# A minibinder at the surface of a Rhodococcus protein

The target was a mycothiol-dependent maleylpyruvate isomerase metal-binding domain-containing protein from Rhodococcus.

Target sequence: MTDSVATRTQDVRRLINKLLDGVMRVPMGQWDEQAGRLAWTRWETAEHLADDLFVYAATLAAPSYPADLPFETTRRRVGAPDELVHSKRAAGPQGIAAVIGSASNLLIAIAEATPPHVTADHVYGRTGAEGFAAMTCVEVIVHGHDIFSGTEVEWAPDEALCSRTVARLFPDVAGTLTAGSYSELLWATGRIQLPGSPYRSEWRWHNQVLGA

Starting minibinder, 94 residues: SAALIRVYDDDGNLIVVAAGISDEKLIVFILFFEEDKISLAIIVSPLRIDDDDVESMEFYADDDGNVYLIIRFKDGGIRIYEVKTDEDEKERIL

Predicted starting complex, target first:
């Protein structure tokens, strides 16, 4: 049984609200520190999350356009993400929170208004609004982990939500580990190791329209 | 509640208008798809709208290219919001 678009966008709303509460609590001096195991700073990772949300929204909004949207992009530095969405540093954490929030509202609105049969491109294959919303759940959960690792912010996404997300996008992993669903998702995306399961070095999600 | 319409400008460029309600505020997004550029305008209505009161939201484009959002409420009320699709316009409330 496929969860509805409304189920997925509801999950996105819950995740974004929790993430933005956390963003507001990261001290100013920590934003230039490394995000988890990424080669990016927390700031760069938060911008990358906003970029993912906006690009998914734009891709779904123009479903006949190729997966590589022709955005002008820049890097903040060598090794930083090459992307279009950048938040003004002078606007601080309130600014990046507003940028992320706006991008998430755009994605939710487009996903909820898109007919179920409409699909748009992604590097791992075409999917519909439900699939884009599910991929967004991964992006928020995992980059929340990256951003909040090493801070005082507790990032603990709901286990049932994580279970739905793993089952949807990582059916190859779901229920194969003796860990909770959040840990499964972090392992599936190369963020942690688990007993008997070293860091995953290569991974993809499985975003195809279900029931097709 | 959400709504979406796709319209085209005089040069044949796609314009996507989307609307949703967040924190009891109507938010309208306008995506402009030009040759190698995508632009976004975000318009937040000062009108408070409880999403639980909304029966439906639909866009309508007239023959002159004007775009309207029609919000139908469960109590039978109707609100019509004109959406300007040039990049410099602020939202208008009827």
């Amino acid at each position: 049984m496929t969860d509805s678009v409304a189920t997925r966008t509801q999950d996105v709303r819950r995740l974004i609200n929790k993430l933005l509460d956390g963003v507001m609590r990261v001290p100013m001096g920590q934003w230039d520190e490394q995000a988890g195991r990424l080669a990016w700073t927390r700031w760069e990772t938060a911008e990358h999350l906003a970029d993912d949300l906006f690009v998914y929204a734009a891709t779904l909004a123009a479903p006949s356009y190729p997966a590589d949207l022709p955005f002008e992009t820049t890097r903040r530095r060598v090794g930083a993400p090459d992307e279009l969405v950048h938040s003004k540093r002078a606007a601080g954490p309130q600014g990046i929170a507003a940028v992320i929030g706006s991008a998430s509202n755009l994605l939710i609105a487009i996903a909820e208004a898109t007919p179920p049969h409409v699909t748009a491109d992604h590097v791992y294959g075409r999917t519909g609004a439900e699939g884009f919303a599910a991929m967004t759940c991964v992006e928020v959960i995992v980059h929340g982990h990256d951003i909040f690792s090493g801070t005082e912010v507790e990032w603990a996404p709901d286990e049932a939500l994580c279970s739905r997300t793993v089952a949807r996008l990582f059916p190859d992993v779901a229920g194969t580990l003796t860990a909770g669903s959040y840990s499964e998702l972090l392992w599936a995306t190369g963020r942690i190791q688990l007993p008997g399961s070293p860091y995953r070095s290569e991974w993809r999600w499985h975003n195809q329209v279900l029931g097709a | 509640s959400a709504a979406l319409i796709r319209v085209y400008d005089d040069d044949g460029n796609l314009i996507v208008v989307a609307a949703g309600i967040s924190d009891e505020k109507l938010i309208v997004f306008i995506l402009f798809f030009e040759e190698d550029k995508i632009s976004l305008a975000i318009i937040v209505s000062p009108l408070r709208i409880d999403d639980d009161d909304v029966e439906s939201m639909e866009f309508y484009a007239d023959d002159d290219g004007n775009v309207y959002l029609i919000i139908r409420f469960k109590d039978g009320g109707i609100r019509i919001y004109e959406v300007k699709t040039d990049e410099d316009e602020k939202e208008r409330i009827l």

The site was largely nonpolar. Target helices supplied F54, A61, L106, A109 and A113, along with the polar N105 and E112, while loops contributed A62, L69 and F71. The binder faced this surface with its strands, placing F29, L31 and F33 from strand 3 and I38 and L40 from strand 4 against it. Binder V16 rested on target A61, whose backbone accepted a hydrogen bond from binder R6.

All structures and binding effects described here were computed predictions rather than measurements. Each candidate was made from, and compared with, the best design so far, called the baseline.

## The central strands and their neighbors

The first candidate carried A2V/I21T/F33R, and its predicted binding was greatly reduced. In the baseline, binder A2 lay against target E112 and A113, binder F33 covered target A62, and binder I21 made no lasting contact. The candidate could not be placed reliably on the target. Putting charged arginine on a nonpolar patch may have been costly, although its effect could not be separated from those of the other replacements.

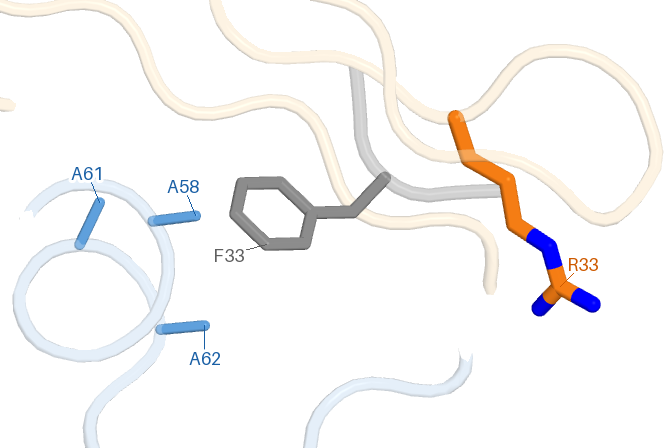
Binder F33R near target A58, A61 and A62, with the old side chain gray, the new one orange and target residues blue. Throughout, dashed lines are the polar contacts of just the one model drawn; only those that persist from model to model count as bonds in the text.

V16W/F29Q/L31M was expected to be a much weaker binder. Each replacement altered a contact: V16 with target A61, F29 with target N105, L106 and A109, and L31 with target F54. Tryptophan added bulk, glutamine exchanged an aromatic face for a polar amide, and methionine added flexibility. Any of these could have spoiled the fit, and no dependable model of the complex emerged.

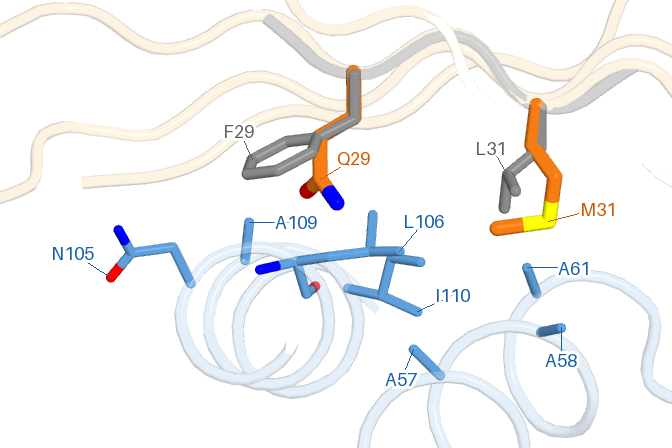
Binder F29Q/L31M, laid onto the earlier design's pose, near target A58, A61, N105, L106 and A109.

With D36P/L40Y, predicted binding was again sharply reduced. Binder L40 had nestled against target F54 and L106, whereas binder D36, in a loop, only grazed target P70. The new binding arrangement was uncertain. Tyrosine may have been too large for the space that leucine filled, or proline may have bent the loop unfavorably. The starting design remained the baseline.

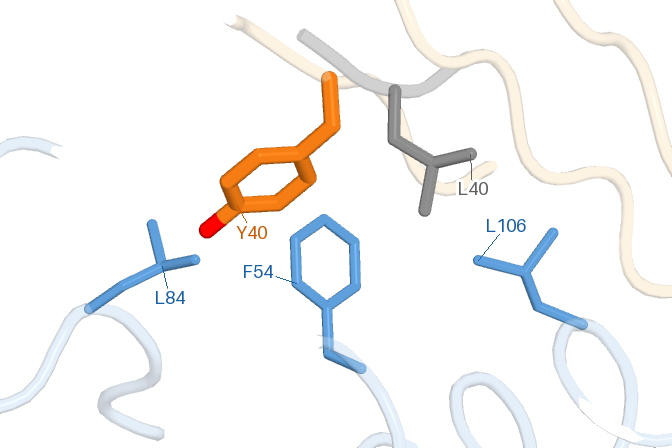
Binder L40Y beside target F54, L84 and L106.

The next candidate, I27M/I38L, showed greatly improved predicted binding and became the baseline. Binder I27 had scarcely reached target N105, but the longer M27 settled against it. Binder I38 had contacted target L69 and F71, and L38 kept F71 while trading L69 for F54 and L84. Elsewhere, binder L31 gained contact with target L106, and binder F33 with target Y65.

Leucine and isoleucine are the same size but branch at different carbons, so the shift at position 38 suggested a better match of shape. Because the replacements came together, neither could take sole credit.

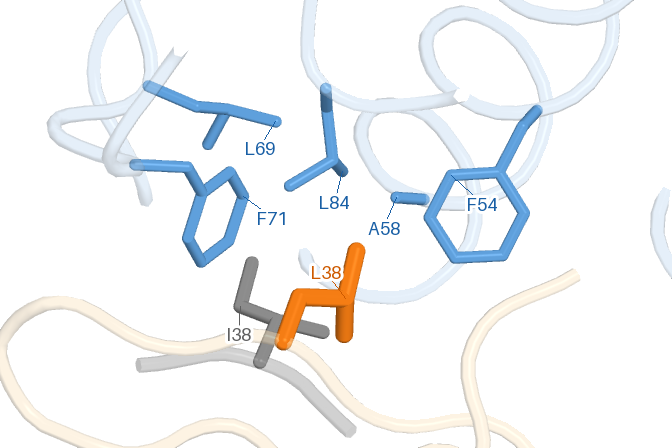
Binder I38L among target F54, A58, L69, F71 and L84.

## Outside the contact face and along its rim

V17H/E55K/K90I was expected to be a stronger binder, and all three replacements were carried forward. These binder positions, on strands 2, 5 and 8, had no persistent contact with the target before or after, so contacts did not explain the gain.

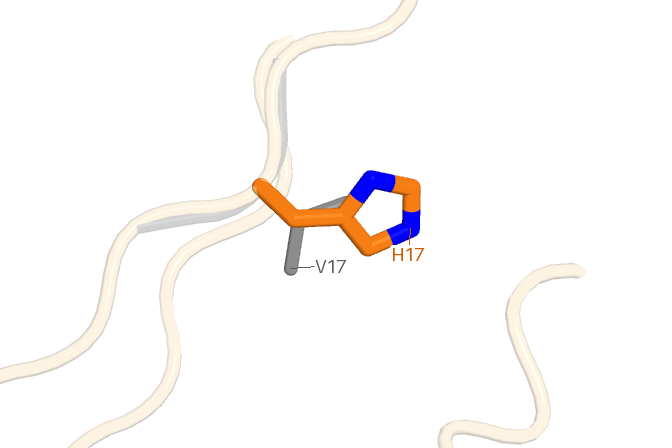
Binder V17H, with no target residue close enough to be drawn.

For L4W/M27L, predicted binding was reduced by a wide margin. In the baseline, binder L4 on strand 1 leaned on target I110, and binder M27 on target N105. The candidate had no trustworthy placement. The large tryptophan ring may have crowded the target helix, or the shorter leucine may have lost the reach of methionine.

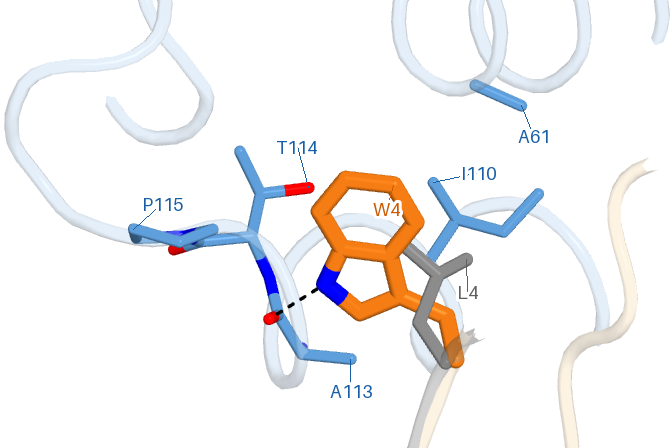
Binder L4W near target A61, I110, A113 and T114.

## Around target F54, F71 and the adjoining loops

L38F, tested alone, greatly reduced predicted binding. Binder L38 contacted target F54 and F71 in this baseline, and phenylalanine kept both while also reaching target A58. However, binder L31 lost its contact with target F54. Binder D36 also moved away from the like charge of target E72, which evidently did not compensate. A reasonable inference was that the larger ring disturbed the neighboring packing: a side chain can touch more of the target while the interface as a whole suffers.

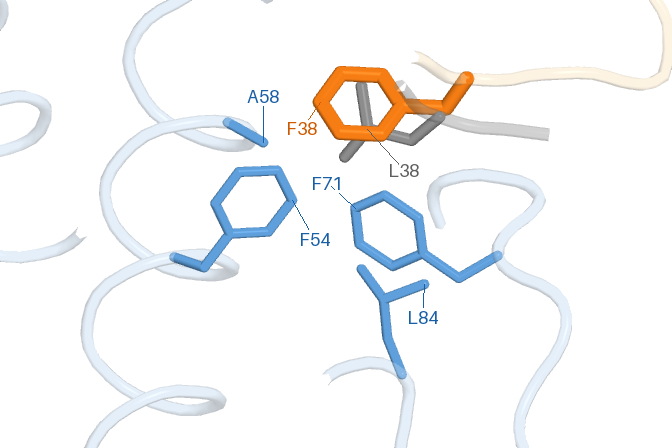
Binder L38F among target F54, A58, F71 and L84.

The candidate with S1K/L14Y/L38M was expected to be a far weaker binder. Binder S1 had only brushed target E112, but binder L14 had rested on target A62 and Y65, and binder L38 on target F54 and F71. The new contacts could not be modelled with confidence. Flexible methionine may have filled leucine's place poorly, though the bulkier tyrosine at position 14 was also a plausible cause.

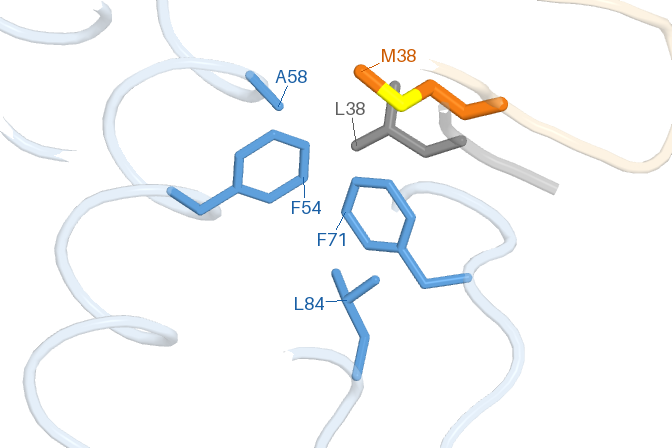
Binder L38M with target F54, A58, F71 and L84.

L4F/K37P left predicted binding much reduced. Binder L4 had touched target I110, while binder K37 made only glancing contact with target F71. No reliable bound arrangement was found. Phenylalanine might have been too bulky on strand 1, and proline would have restricted the backbone immediately before binder L38.

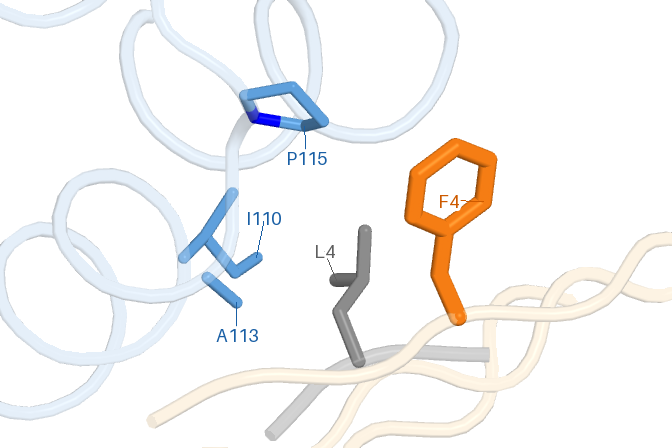
Binder L4F near target I110, A113 and P115.

After F33R/E34N/E35K, predicted binding was greatly reduced. Binder F33 by now lay across target A58, A62 and Y65. In the binder loop that followed, E34 had no stable contact and E35 just skimmed target P70. The candidate could not be positioned convincingly. As in the first candidate, losing the aromatic ring was a likely factor, but these replacements also made the whole segment considerably more positive.

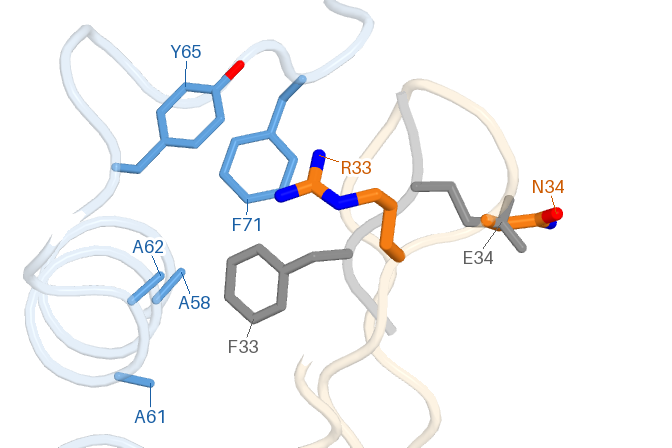
Binder F33R/E34N with target A58, A62, Y65 and F71.

F33Y/L38F was expected to be a much weaker binder. Binder Y33 kept the contacts with target A58, A62 and Y65, added L69, and formed a hydrogen bond to the backbone of A58. Binder F38 touched target A58 and F71 but no longer F54. Meanwhile, binder L31 lost both target F54 and L106, and binder D36 again drew away from target E72.

Since L38F alone had already caused a large predicted loss, tyrosine could not be judged separately. Its new hydrogen bond was not enough to rescue the pair, and the baseline stayed as it was.

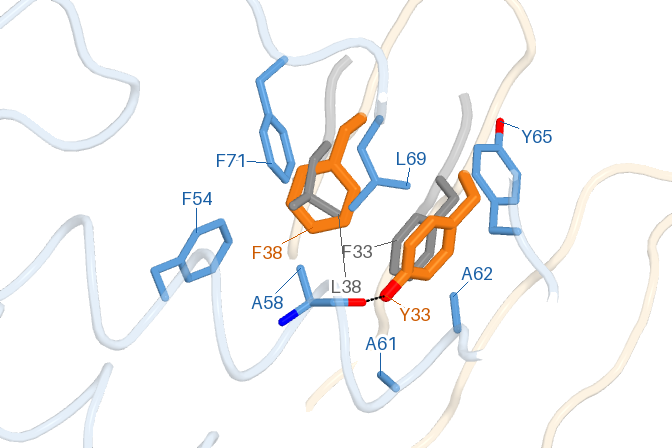
Binder F33Y/L38F among target F54, A58, A62, Y65, L69 and F71.

## Outlying strands and the loop facing target E72

Predicted binding was improved with S56D/A61V/D88V, which became the baseline. Binder positions 56 and 61 lay on strand 5 and position 88 on strand 8, and none engaged the target steadily in either design. The contact that appeared was elsewhere, with binder D36 now resting against target E72. An indirect adjustment was possible, but the contacts did not show how these replacements had helped.

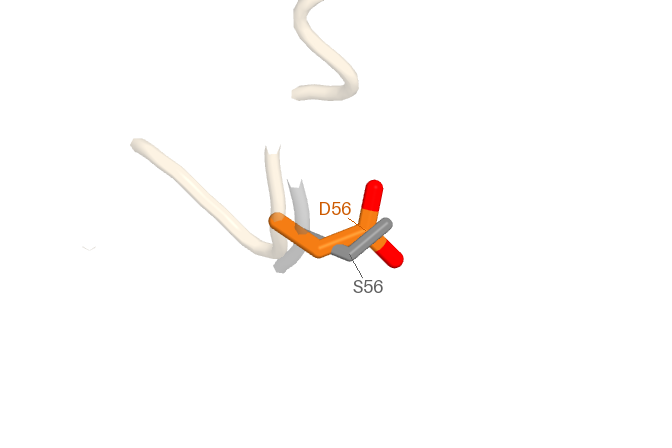
Binder S56D, with no target residue near enough to be shown.

L31W/D36N strongly reduced predicted binding. Binder L31 had fitted against target F54 and L106. Binder D36 had lain against target E72 and shared a backbone-to-backbone hydrogen bond with it, despite their like charges. Asparagine could in principle have kept that bond while removing the repulsion, so crowding by tryptophan seemed the likelier cause. Without a dependable model or a separate test, this remained an inference.

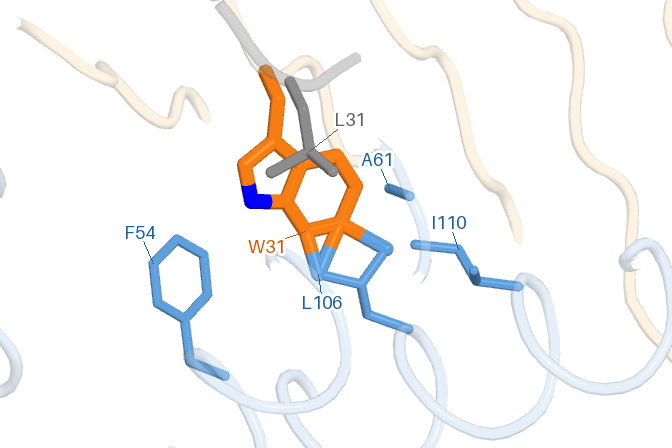
Binder L31W near target F54, A61, L106 and I110.

## Along the target helix from N105 to A113

S1A/A2V/L4F was expected to be a far weaker binder. Binder A2 had sat against target A109, E112 and A113. Its neighbors made only faint contact in this baseline, S1 with target E112 and L4 with target I110, A113 and T114. The candidate's placement was unresolved. Both A2V and L4F had appeared in earlier rejected candidates, consistent with limited room here, but neither was tested alone.

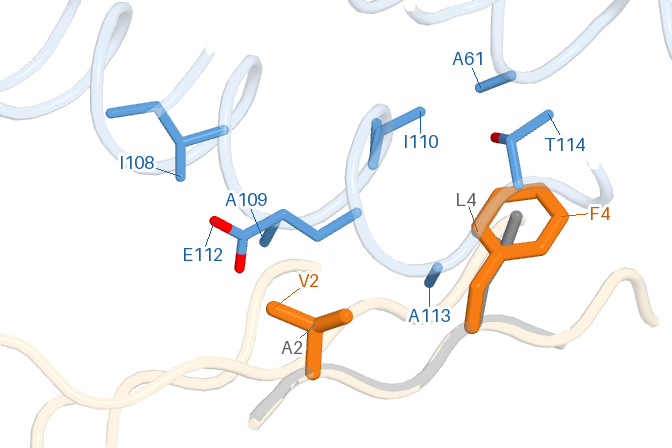
Binder A2V/L4F, laid onto the earlier design's pose, beside target A109, I110, E112, A113 and T114.

The single replacement M27E improved predicted binding and was carried forward. Binder M27 had simply rested against target N105, whereas glutamate preserved that contact and added a hydrogen bond to the same residue. Glutamate has a reach similar to that of methionine, and its carboxylate can accept a hydrogen bond from an asparagine amide. The gain probably came from giving a polar target residue a polar partner.

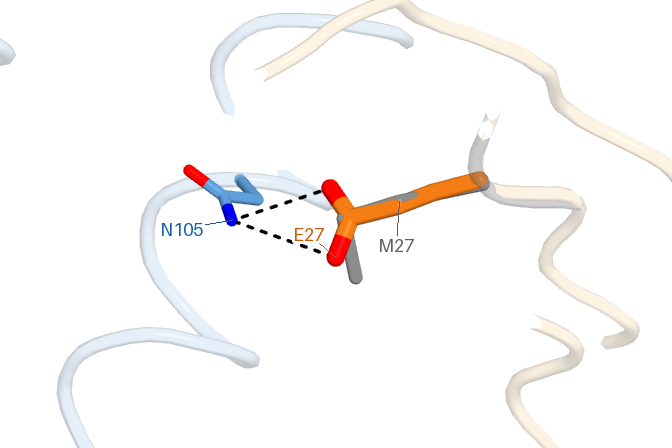
Binder M27E beside target N105.

With A3N/L31F/K37Y, predicted binding was greatly reduced. Binder A3 and K37 had been marginal contacts, near target A113 and F71 respectively, while binder L31 had been seated on target F54 and L106. The complex could not be modelled reliably. Like tryptophan before it, phenylalanine may have been too large at position 31, although the accompanying replacements could have contributed.

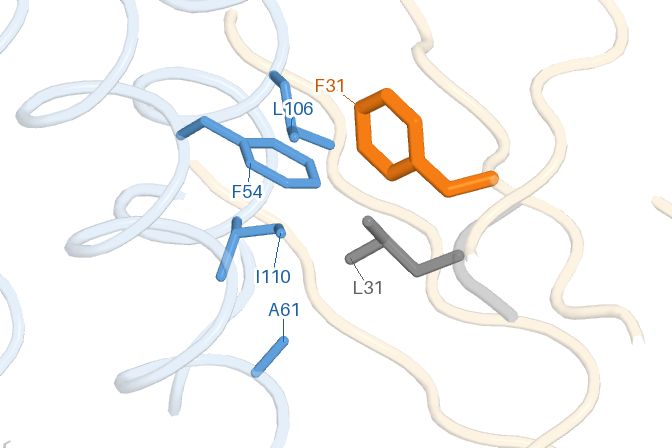
Binder L31F, laid onto the earlier design's pose, near target F54, A61, L106 and I110.

L31M/L40R was expected to be a much weaker binder and was not kept. Both binder leucines had contacted target F54 and L106, and no convincing bound arrangement remained once they were replaced. Burying arginine's charge against those nonpolar side chains would probably have been costly, and methionine may have fitted less snugly than leucine.

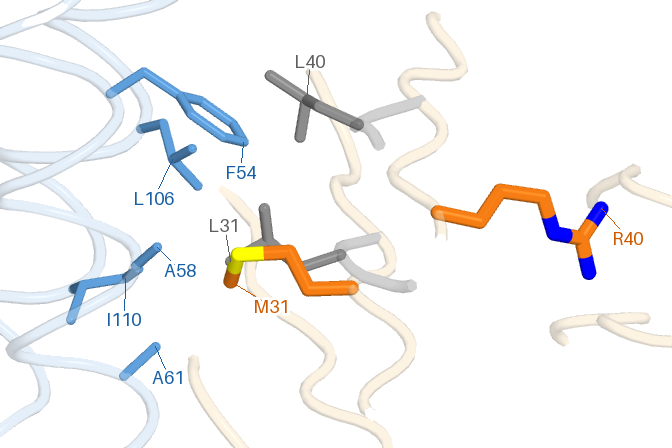
Binder L31M/L40R with target F54, A58, A61, L106 and I110.

## The interface as a whole

The best design overall was the baseline established by M27E. Relative to the start it carried V17H/I27E/I38L/E55K/S56D/A61V/D88V/K90I. Its predicted binding was greatly improved, and its interface was modelled with confidence.

Final sequence: SAALIRVYDDDGNLIVHAAGISDEKLEVFILFFEEDKLSLAIIVSPLRIDDDDVKDMEFYVDDDGNVYLIIRFKDGGIRIYEVKTDEVEIERIL

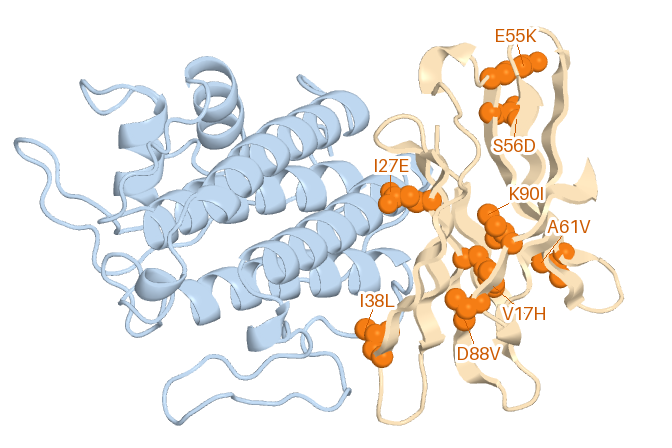
The final complex, with the target pale blue, the binder pale orange and side chains that differ from the start as orange spheres.

The predictions favored a nonpolar center of closely matched shape. Binder L31 and L40 met target F54 and L106, and binder L38 met target F54 and F71. Aromatic rings flanked these leucines, with binder F29 on target N105, L106 and A109, and binder F33 on target A58, A62, Y65 and F71. Around them, the small binder A2 fitted against the target helix, while binder L14, V16 and I42 covered target A62, A61 and S102, respectively.

The favored polar contacts were hydrogen bonds from binder R6 to the backbone of target A61, between the backbones of binder D36 and target E72, and between binder E27 and target N105.

The clearest predicted preferences, each isolated by a single replacement, were glutamate over methionine at binder position 27 and leucine over phenylalanine at 38. With less certainty, because the replacements came in groups, the predictions argued against extra bulk at binder positions 2 and 4, aromatic rings at 31 and 40, methionine at 31 or 38, glutamine at 29, arginine at 33 or 40, and proline in the loop at 36 or 37.